User: How does this starting minibinder sit on its target, a Holliday junction resolvase?

Target: MLKMPENSEPFKILSLDPGSSHVGVSILLDYLDGSDVVIDDSFTVHLKDSHPHYAEFGDLHGNRVIRLMQLGDAVLDLCRTHRPHAIIVEANYLGRFATAFAALVECVAMVRSAVYMYDPFLPLYQVDPSSAKINAGMERIKGTDKEDVRRAMRNRKGIVWNVNLDELDEHSVDACAIGVYCADHITPRVMPAEPIKKVKKVKVKKERKKRRRGKKR

Starting binder: MSERERRLKQIAVLAYKTIMQNLTDLVAFLSAIEEHVPGLSEEARREIEEMKASARRHYEKAKEELKEAQ

Computed backbone of the complex, before any changes:
Amino acid sequence: MLKMPENSEPFKILSLDPGSSHVGVSILLDYLDGSDVVIDDSFTVHLKDSHPHYAEFGDLHGNRVIRLMQLGDAVLDLCRTHRPHAIIVEANYLGRFATAFAALVECVAMVRSAVYMYDPFLPLYQVDPSSAKINAGMERIKGTDKEDVRRAMRNRKGIVWNVNLDELDEHSVDACAIGVYCADHITPRVMPAEPIKKVKKVKVKKERKKRRRGKKR
Amino acid sequence: MSERERRLKQIAVLAYKTIMQNLTDLVAFLSAIEEHVPGLSEEARREIEEMKASARRHYEKAKEELKEAQ
């Protein structure tokens, strides 16, 4: 059965930015009452080429398999620890580099399997990389770097940070943006919502009063 | 009904729809594996289809409850 928050409990989102050797993680709390979304924790899990439980698989199947098995274990452990109401993962459809695409497909498949083993009724949402970054407030410009997402998240209103954003690595910051996308677009409303208008250095776009937590009560 | 209760009902409709898709994707993954190891996943596939049927019933119920609450 679907798990939902009771009484005044927050809706908890587990957000993942998986890669070939790391998993960005963020835990978000949304009280669904117009109050600001809380980023309660964020960190990066590092996947290693050697692991006591999987050492013999590395010799037969290569180091990528060892990292994928660790990814599955980490997701399952995070779900058991945090017991979220929703999980969201970045799905990469950029096929420019066939090897990179195949690796990401494997990561998402492993996440899906781990969620199934934890609870088949935990909804797993997906977001493409550009949508989460645009929602965070990152401008669509050429040559963006990894600090552009951090700057967008720092400037974003409506977030309570229980972690130090400036101490998070790029993978953790990306996971925060993915989680905020979920809180903004996926879990609070089921109706098709217009995208949050992206900043083109026009101050008028800062008035998002009707679509955000500012409409509490 | 409070705004929070209404939002939770809306979330439930999307969640059950998403769960049905998640389980469909898992069956597709098992089918790709079965091309290489025939018959490996038959019981798992049956269990997943039962869960999809359950998720569909809950989805329809959640939609009706949201409609009645409006």

Model: Binder helix 1 runs along the target, placing L8, I11, A15 and I19 against a largely nonpolar surface that includes target M4, L32, F121 and P123. Helix 2 lies beside target Y116 and F121. Every structure here is predicted, and every binding outcome is inferred from those structures, not measured.

User: Binder R7 touches target L32 and P188, hydrogen-bonding to the latter's backbone, while A15 meets target L2 and P123. Is the R7Y/A15K variant a weaker or stronger partner?

Model: Far weaker, by prediction, with no reliable placement on the target. Lysine may fit poorly in alanine's nonpolar niche, and tyrosine may forfeit the hydrogen bond, but their effects cannot be separated.

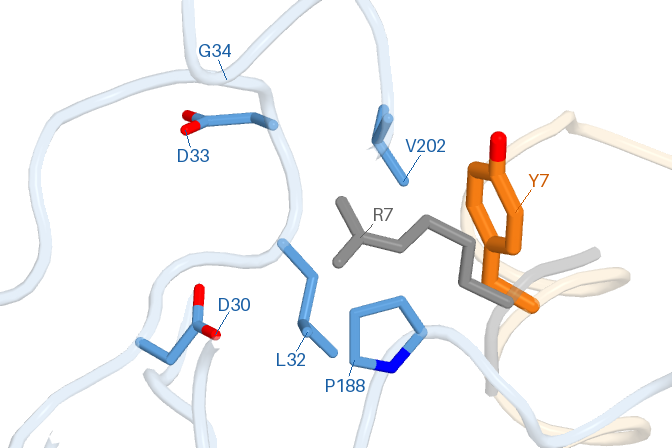
R7Y is shown with the old side chain gray, the new orange, and target residues including L32 and P188 blue. The close-ups each come from a single predicted structure, whose polar contacts are dashed; the text goes by what most predictions agree on, which may be fewer bonds.

User: Binder K61, in helix 2, makes no consistent target contact. Would the binder bind better or worse after K61Q?

Model: Neither, it is predicted to be similar. Glutamine also stays off the target, which probably explains it.

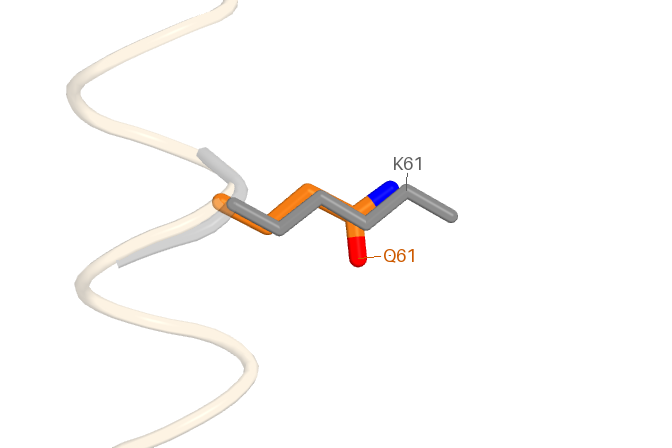
K61Q is shown with no target residue close enough to draw.

User: In helix 2, M51 touches target Y116, P120 and F121, and H58 touches target M1. Can you tell me whether M51L/H58R improves or worsens binding?

Model: Improves it, in the prediction, making this the running best. Leucine keeps target Y116 and P120, while arginine reaches target F121 as well as M1. Leucine's lower flexibility or arginine's reach could help, but neither is tested alone here.

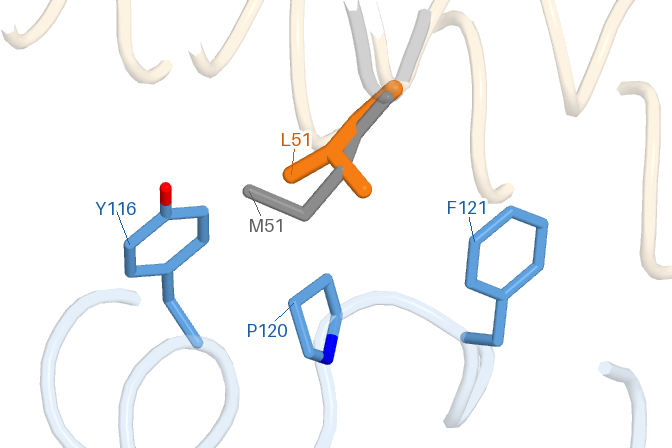
M51L is shown beside target Y116, P120 and F121.

User: Binder S54 grazes target F121. Is the S54A variant a weaker or stronger partner?

Model: Apparently neither, as modelled. Alanine is just as peripheral, so the hydroxyl probably contributes little, although binder R58 loses target F121.

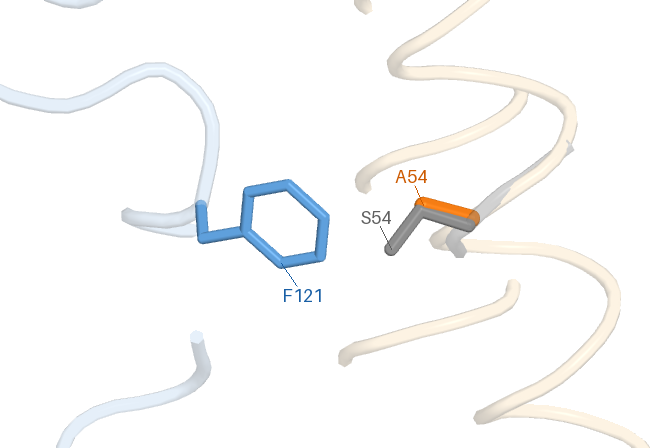
S54A is shown near target F121.

User: In helix 1, L14 rests against target Y125 and I186. Would binding be better or worse after L14W?

Model: Neither, it is expected to be similar. Tryptophan keeps target Y125 and exchanges I186 for R189 and M191, possibly an even trade. Leucine stays.

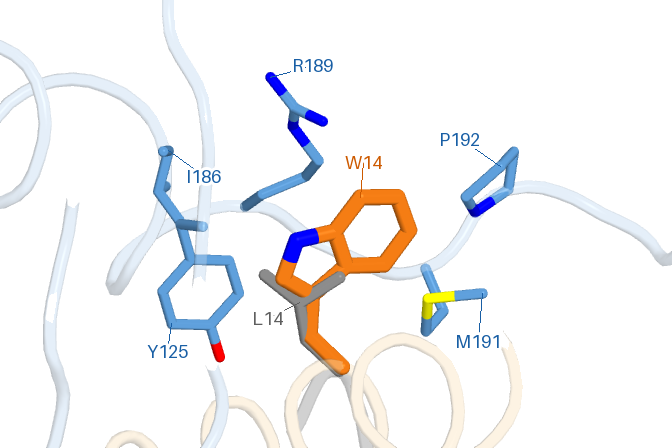
L14W is shown with target Y125, I186, R189 and M191.

User: Further along helix 1, D25 touches target R112. Does D25W improve or worsen binding?

Model: It improves predicted binding, so the running best becomes D25W/M51L/H58R. Tryptophan contacts target A109 and R112. Covering alanine and arginine with a broad ring may be worth more than aspartate's complementary charge. Elsewhere, binder R58 gains a hydrogen bond to target Y116 and binder K61 reaches target F121, while binder Y16 and N22 lose hydrogen bonds to the target backbone.

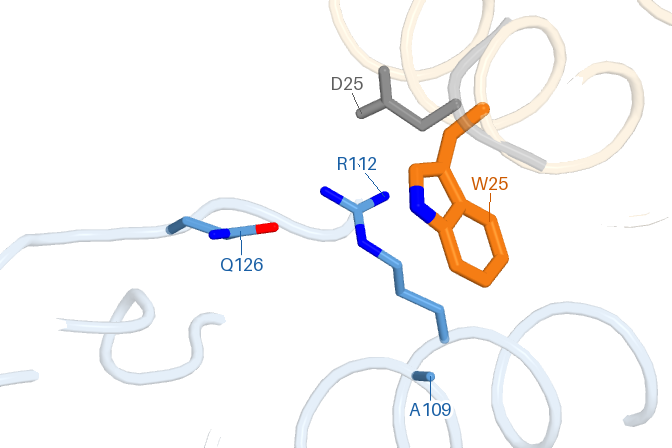
D25W is shown with target A109, R112 and Q126.

User: Binder R6 lies against target P192. Is the R6F variant a weaker or stronger partner?

Model: Much weaker, the prediction suggests. Phenylalanine touches target M191 and P192, so local contacts do not explain the drop. Far away, binder R58 loses target Y116, P120 and F121, possibly reflecting a shifted pose.

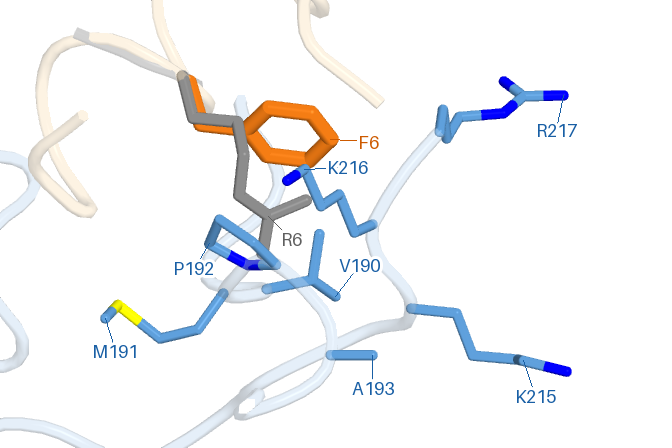
R6F is shown near target V190, M191 and P192.

User: Binder A12 skims target L2 and M4, and N22 skims target R112 and L122 through L124. Would binding be better or worse after A12V/N22W?

Model: Worse, as computed. Valine settles against target L2 and M4, and tryptophan against target R112 and Y116. However, binder L8, T18 and W25 lose target M4, P123 and A109, respectively, so the added bulk may displace its neighbours.

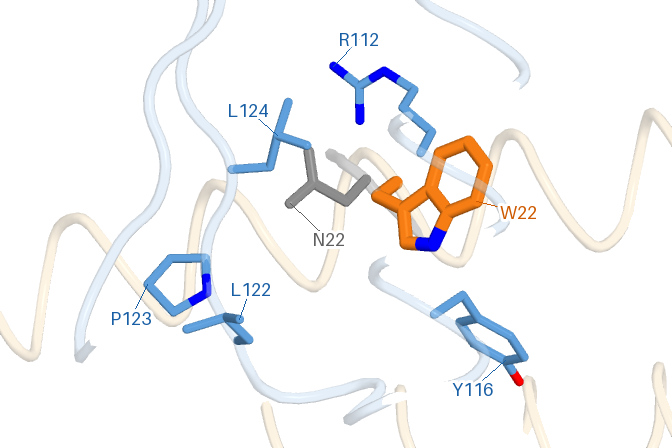
N22W is shown with target R112, Y116 and L124.

User: Binder R58 hydrogen-bonds to target Y116 and touches P120 and F121; binder K61 also meets that phenylalanine. Can you tell me whether R58H/K61Q improves or worsens binding?

Model: Neither; it looks neutral in the prediction. Both replacements keep the nonpolar contacts, suggesting the lost hydrogen bond is dispensable.

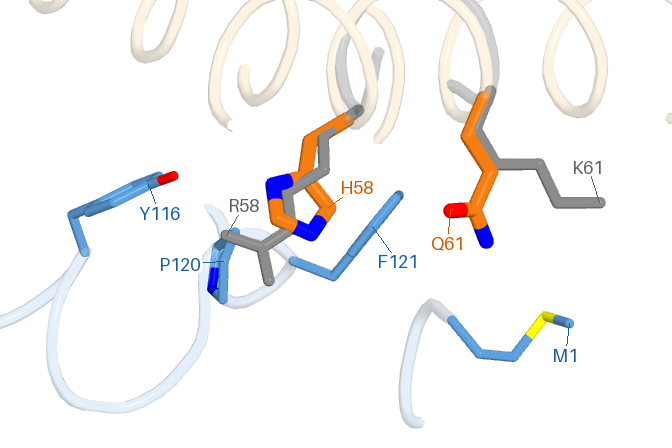
R58H/K61Q is shown with target M1, Y116, P120 and F121.

User: Binder S54 now brushes target Y116, while K61 leans on target F121. Is the S54A/K61Q variant a weaker or stronger partner?

Model: Far weaker, as modelled. Alanine only grazes target F121, glutamine has no lasting contact, and binder R58 loses target Y116, P120 and F121. Binder E47, I48 and L51 engage target Y116 instead, suggesting that helix 2 settles less favorably.

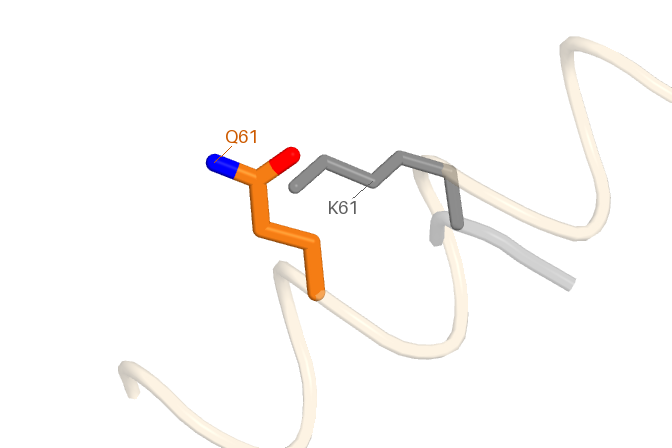
K61Q is shown with the old binder laid onto the new pose and no target residue close enough to draw.

User: Would binding be better or worse after S54A alone, given that serine's light contact with target Y116?

Model: Neither, it is predicted to match the running best. Alanine brushes the same tyrosine, so the hydroxyl again seems unimportant by itself.

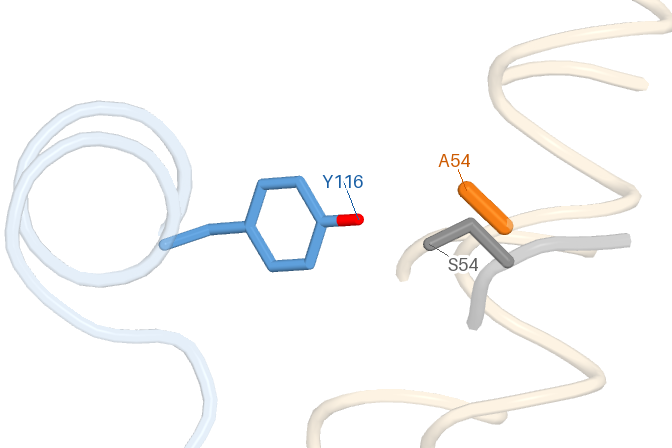
S54A is shown near target Y116.

User: In helix 1, T18 touches target P123 and Y125, and L23 touches target Y116. Does T18L/L23Y improve or worsen binding?

Model: It greatly worsens predicted binding, and no dependable bound arrangement emerges. Both replacements are larger and may crowd a close-fitting face, though either could be responsible.

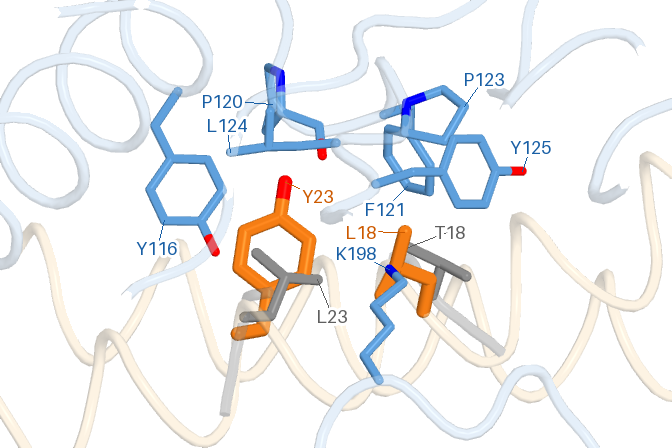
T18L/L23Y is shown with target Y116, P123 and Y125.

User: Binder R58 contacts target Y116, P120 and F121. Is the variant with only R58H a weaker or stronger partner?

Model: Apparently neither, by prediction. Histidine keeps target P120 and F121, while target Y116 hydrogen-bonds to the backbone of binder A55 instead. Arginine stays, but seems unnecessary in this setting.

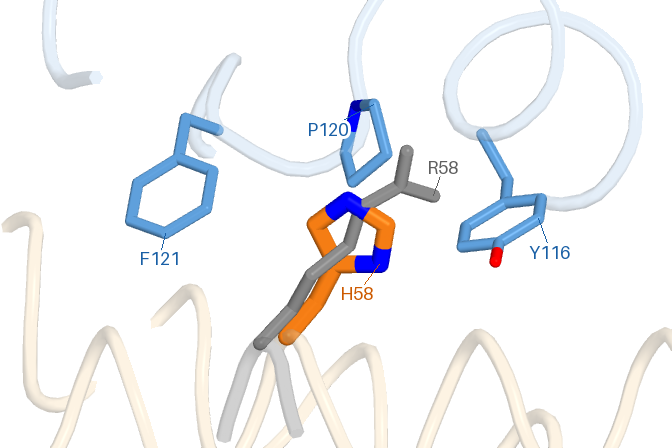
R58H is shown beside target Y116, P120 and F121.

User: Binder R7 now forms a salt bridge with target D30, hydrogen-bonds to the T187 backbone and touches L32 and R189. Binder L8 meets target M4, P5 and L32. Would binding be better or worse after R7V/L8V?

Model: Neither, it is computed to be similar. V7 retains only target L32, and V8 only target M4. The contacts do not explain why such losses cost so little.

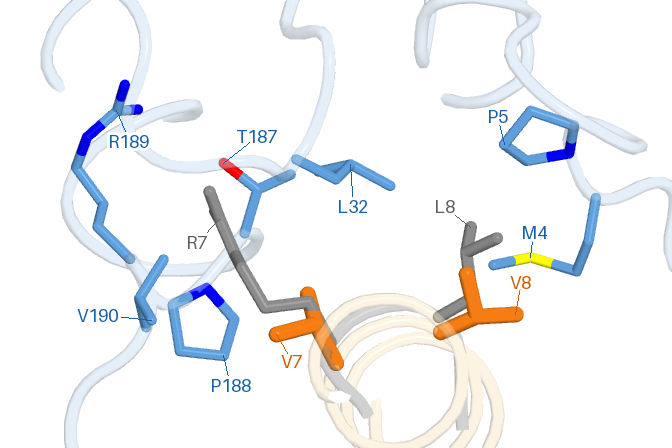
R7V/L8V is shown with target M4, P5, L32 and T187.

User: Binder E3 and R6 both touch target P192. Can you tell me whether E3I/R6E improves or worsens binding?

Model: Neither; the prediction looks neutral. Isoleucine keeps target P192, while glutamate only skims target V190. These loop contacts at the interface edge may contribute little.

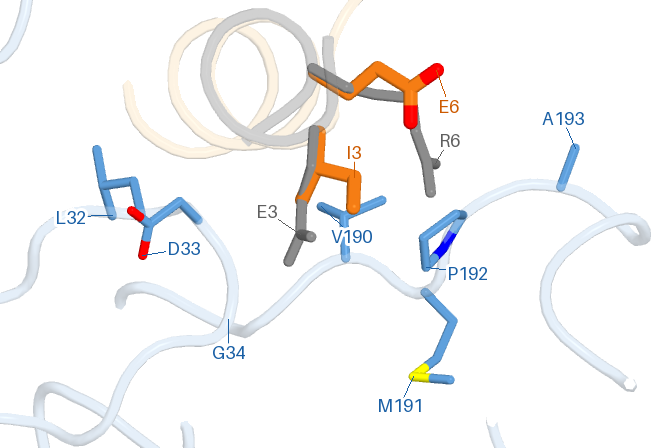
E3I/R6E is shown near target V190, M191 and P192.

User: Binder R6 meets target P192, and A62 in helix 2 meets target F121. Is the R6I/A62W variant a weaker or stronger partner?

Model: Much weaker, it appears from the model. Isoleucine makes no stable contact. Tryptophan reaches target P120 and F121, but binder R58 and K61 lose that phenylalanine. The large ring may displace them, though R6I could also be costly.

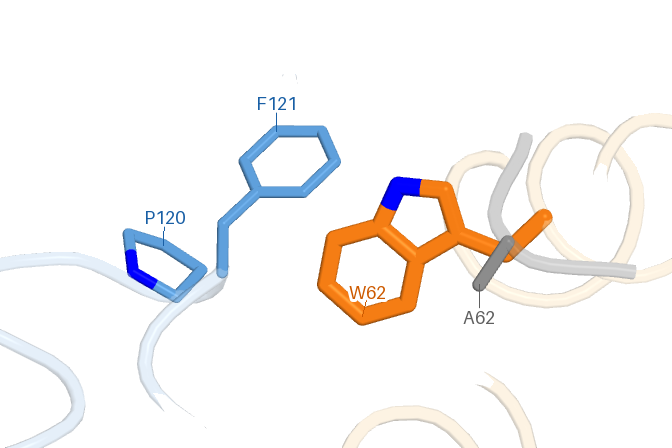
A62W is shown beside target P120 and F121.

User: With binder K61 against target F121, would binding be better or worse after K61Q alone?

Model: Neither, it is expected to be similar. Glutamine keeps that contact, so the charge seems dispensable. S54A and K61Q are thus each tolerated on this running best, yet very costly together.

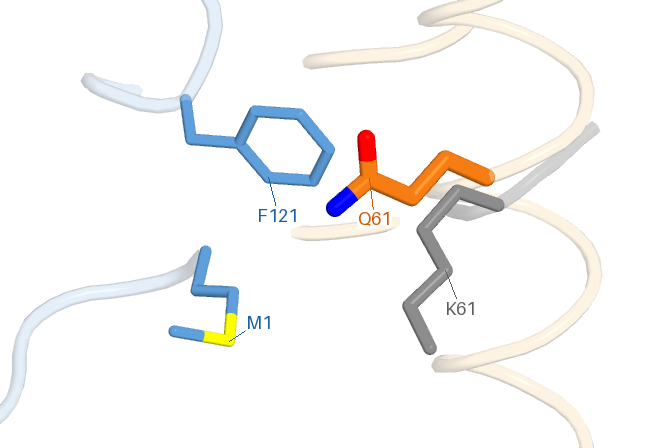
K61Q is shown with target M1 and F121.

User: Which design ranks best overall?

Model: D25W/M51L/H58R, which is predicted to bind far better than the start.

Final binder: MSERERRLKQIAVLAYKTIMQNLTWLVAFLSAIEEHVPGLSEEARREIEELKASARRRYEKAKEELKEAQ

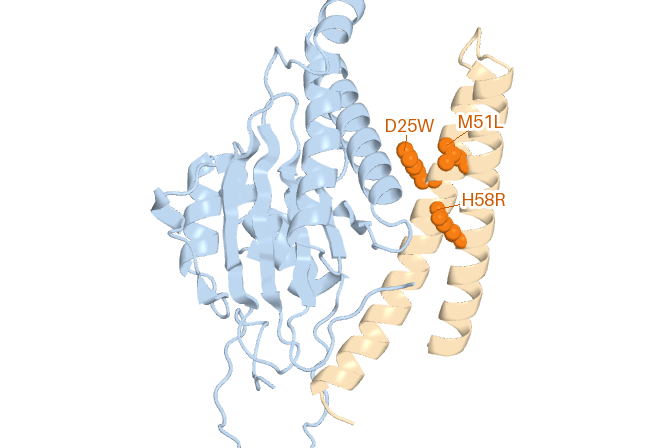
The whole complex shows the target in pale blue and the binder in pale orange, with side chains that differ from the start as orange spheres.

User: What does this target want from a binder?

Model: The predictions favor a mostly nonpolar helix 1 face. Binder I11, L14, A15, Y16, T18 and I19 cover the surface around target L2, M4, F121, P123 and Y125, while binder L23 and L26 meet target Y116. The clearest single gain comes from a broad aromatic side chain at binder position 25, against target A109 and R112. Binder R4 and R7 supply polar contacts, though those of R7 appear replaceable.

On helix 2, the predictions favor leucine at 51 together with arginine or histidine at 58, the latter position lying against target P120 and F121. Several large declines coincide with position 58 losing target F121, although one neutral variant loses it too.

They disfavor phenylalanine at binder position 6, and the paired mutations that enlarge positions 7 and 15, 12 and 22, or 18 and 23, as well as R6I/A62W. Extra contacts do not guarantee better predicted binding, and individually tolerated mutations need checking in combination.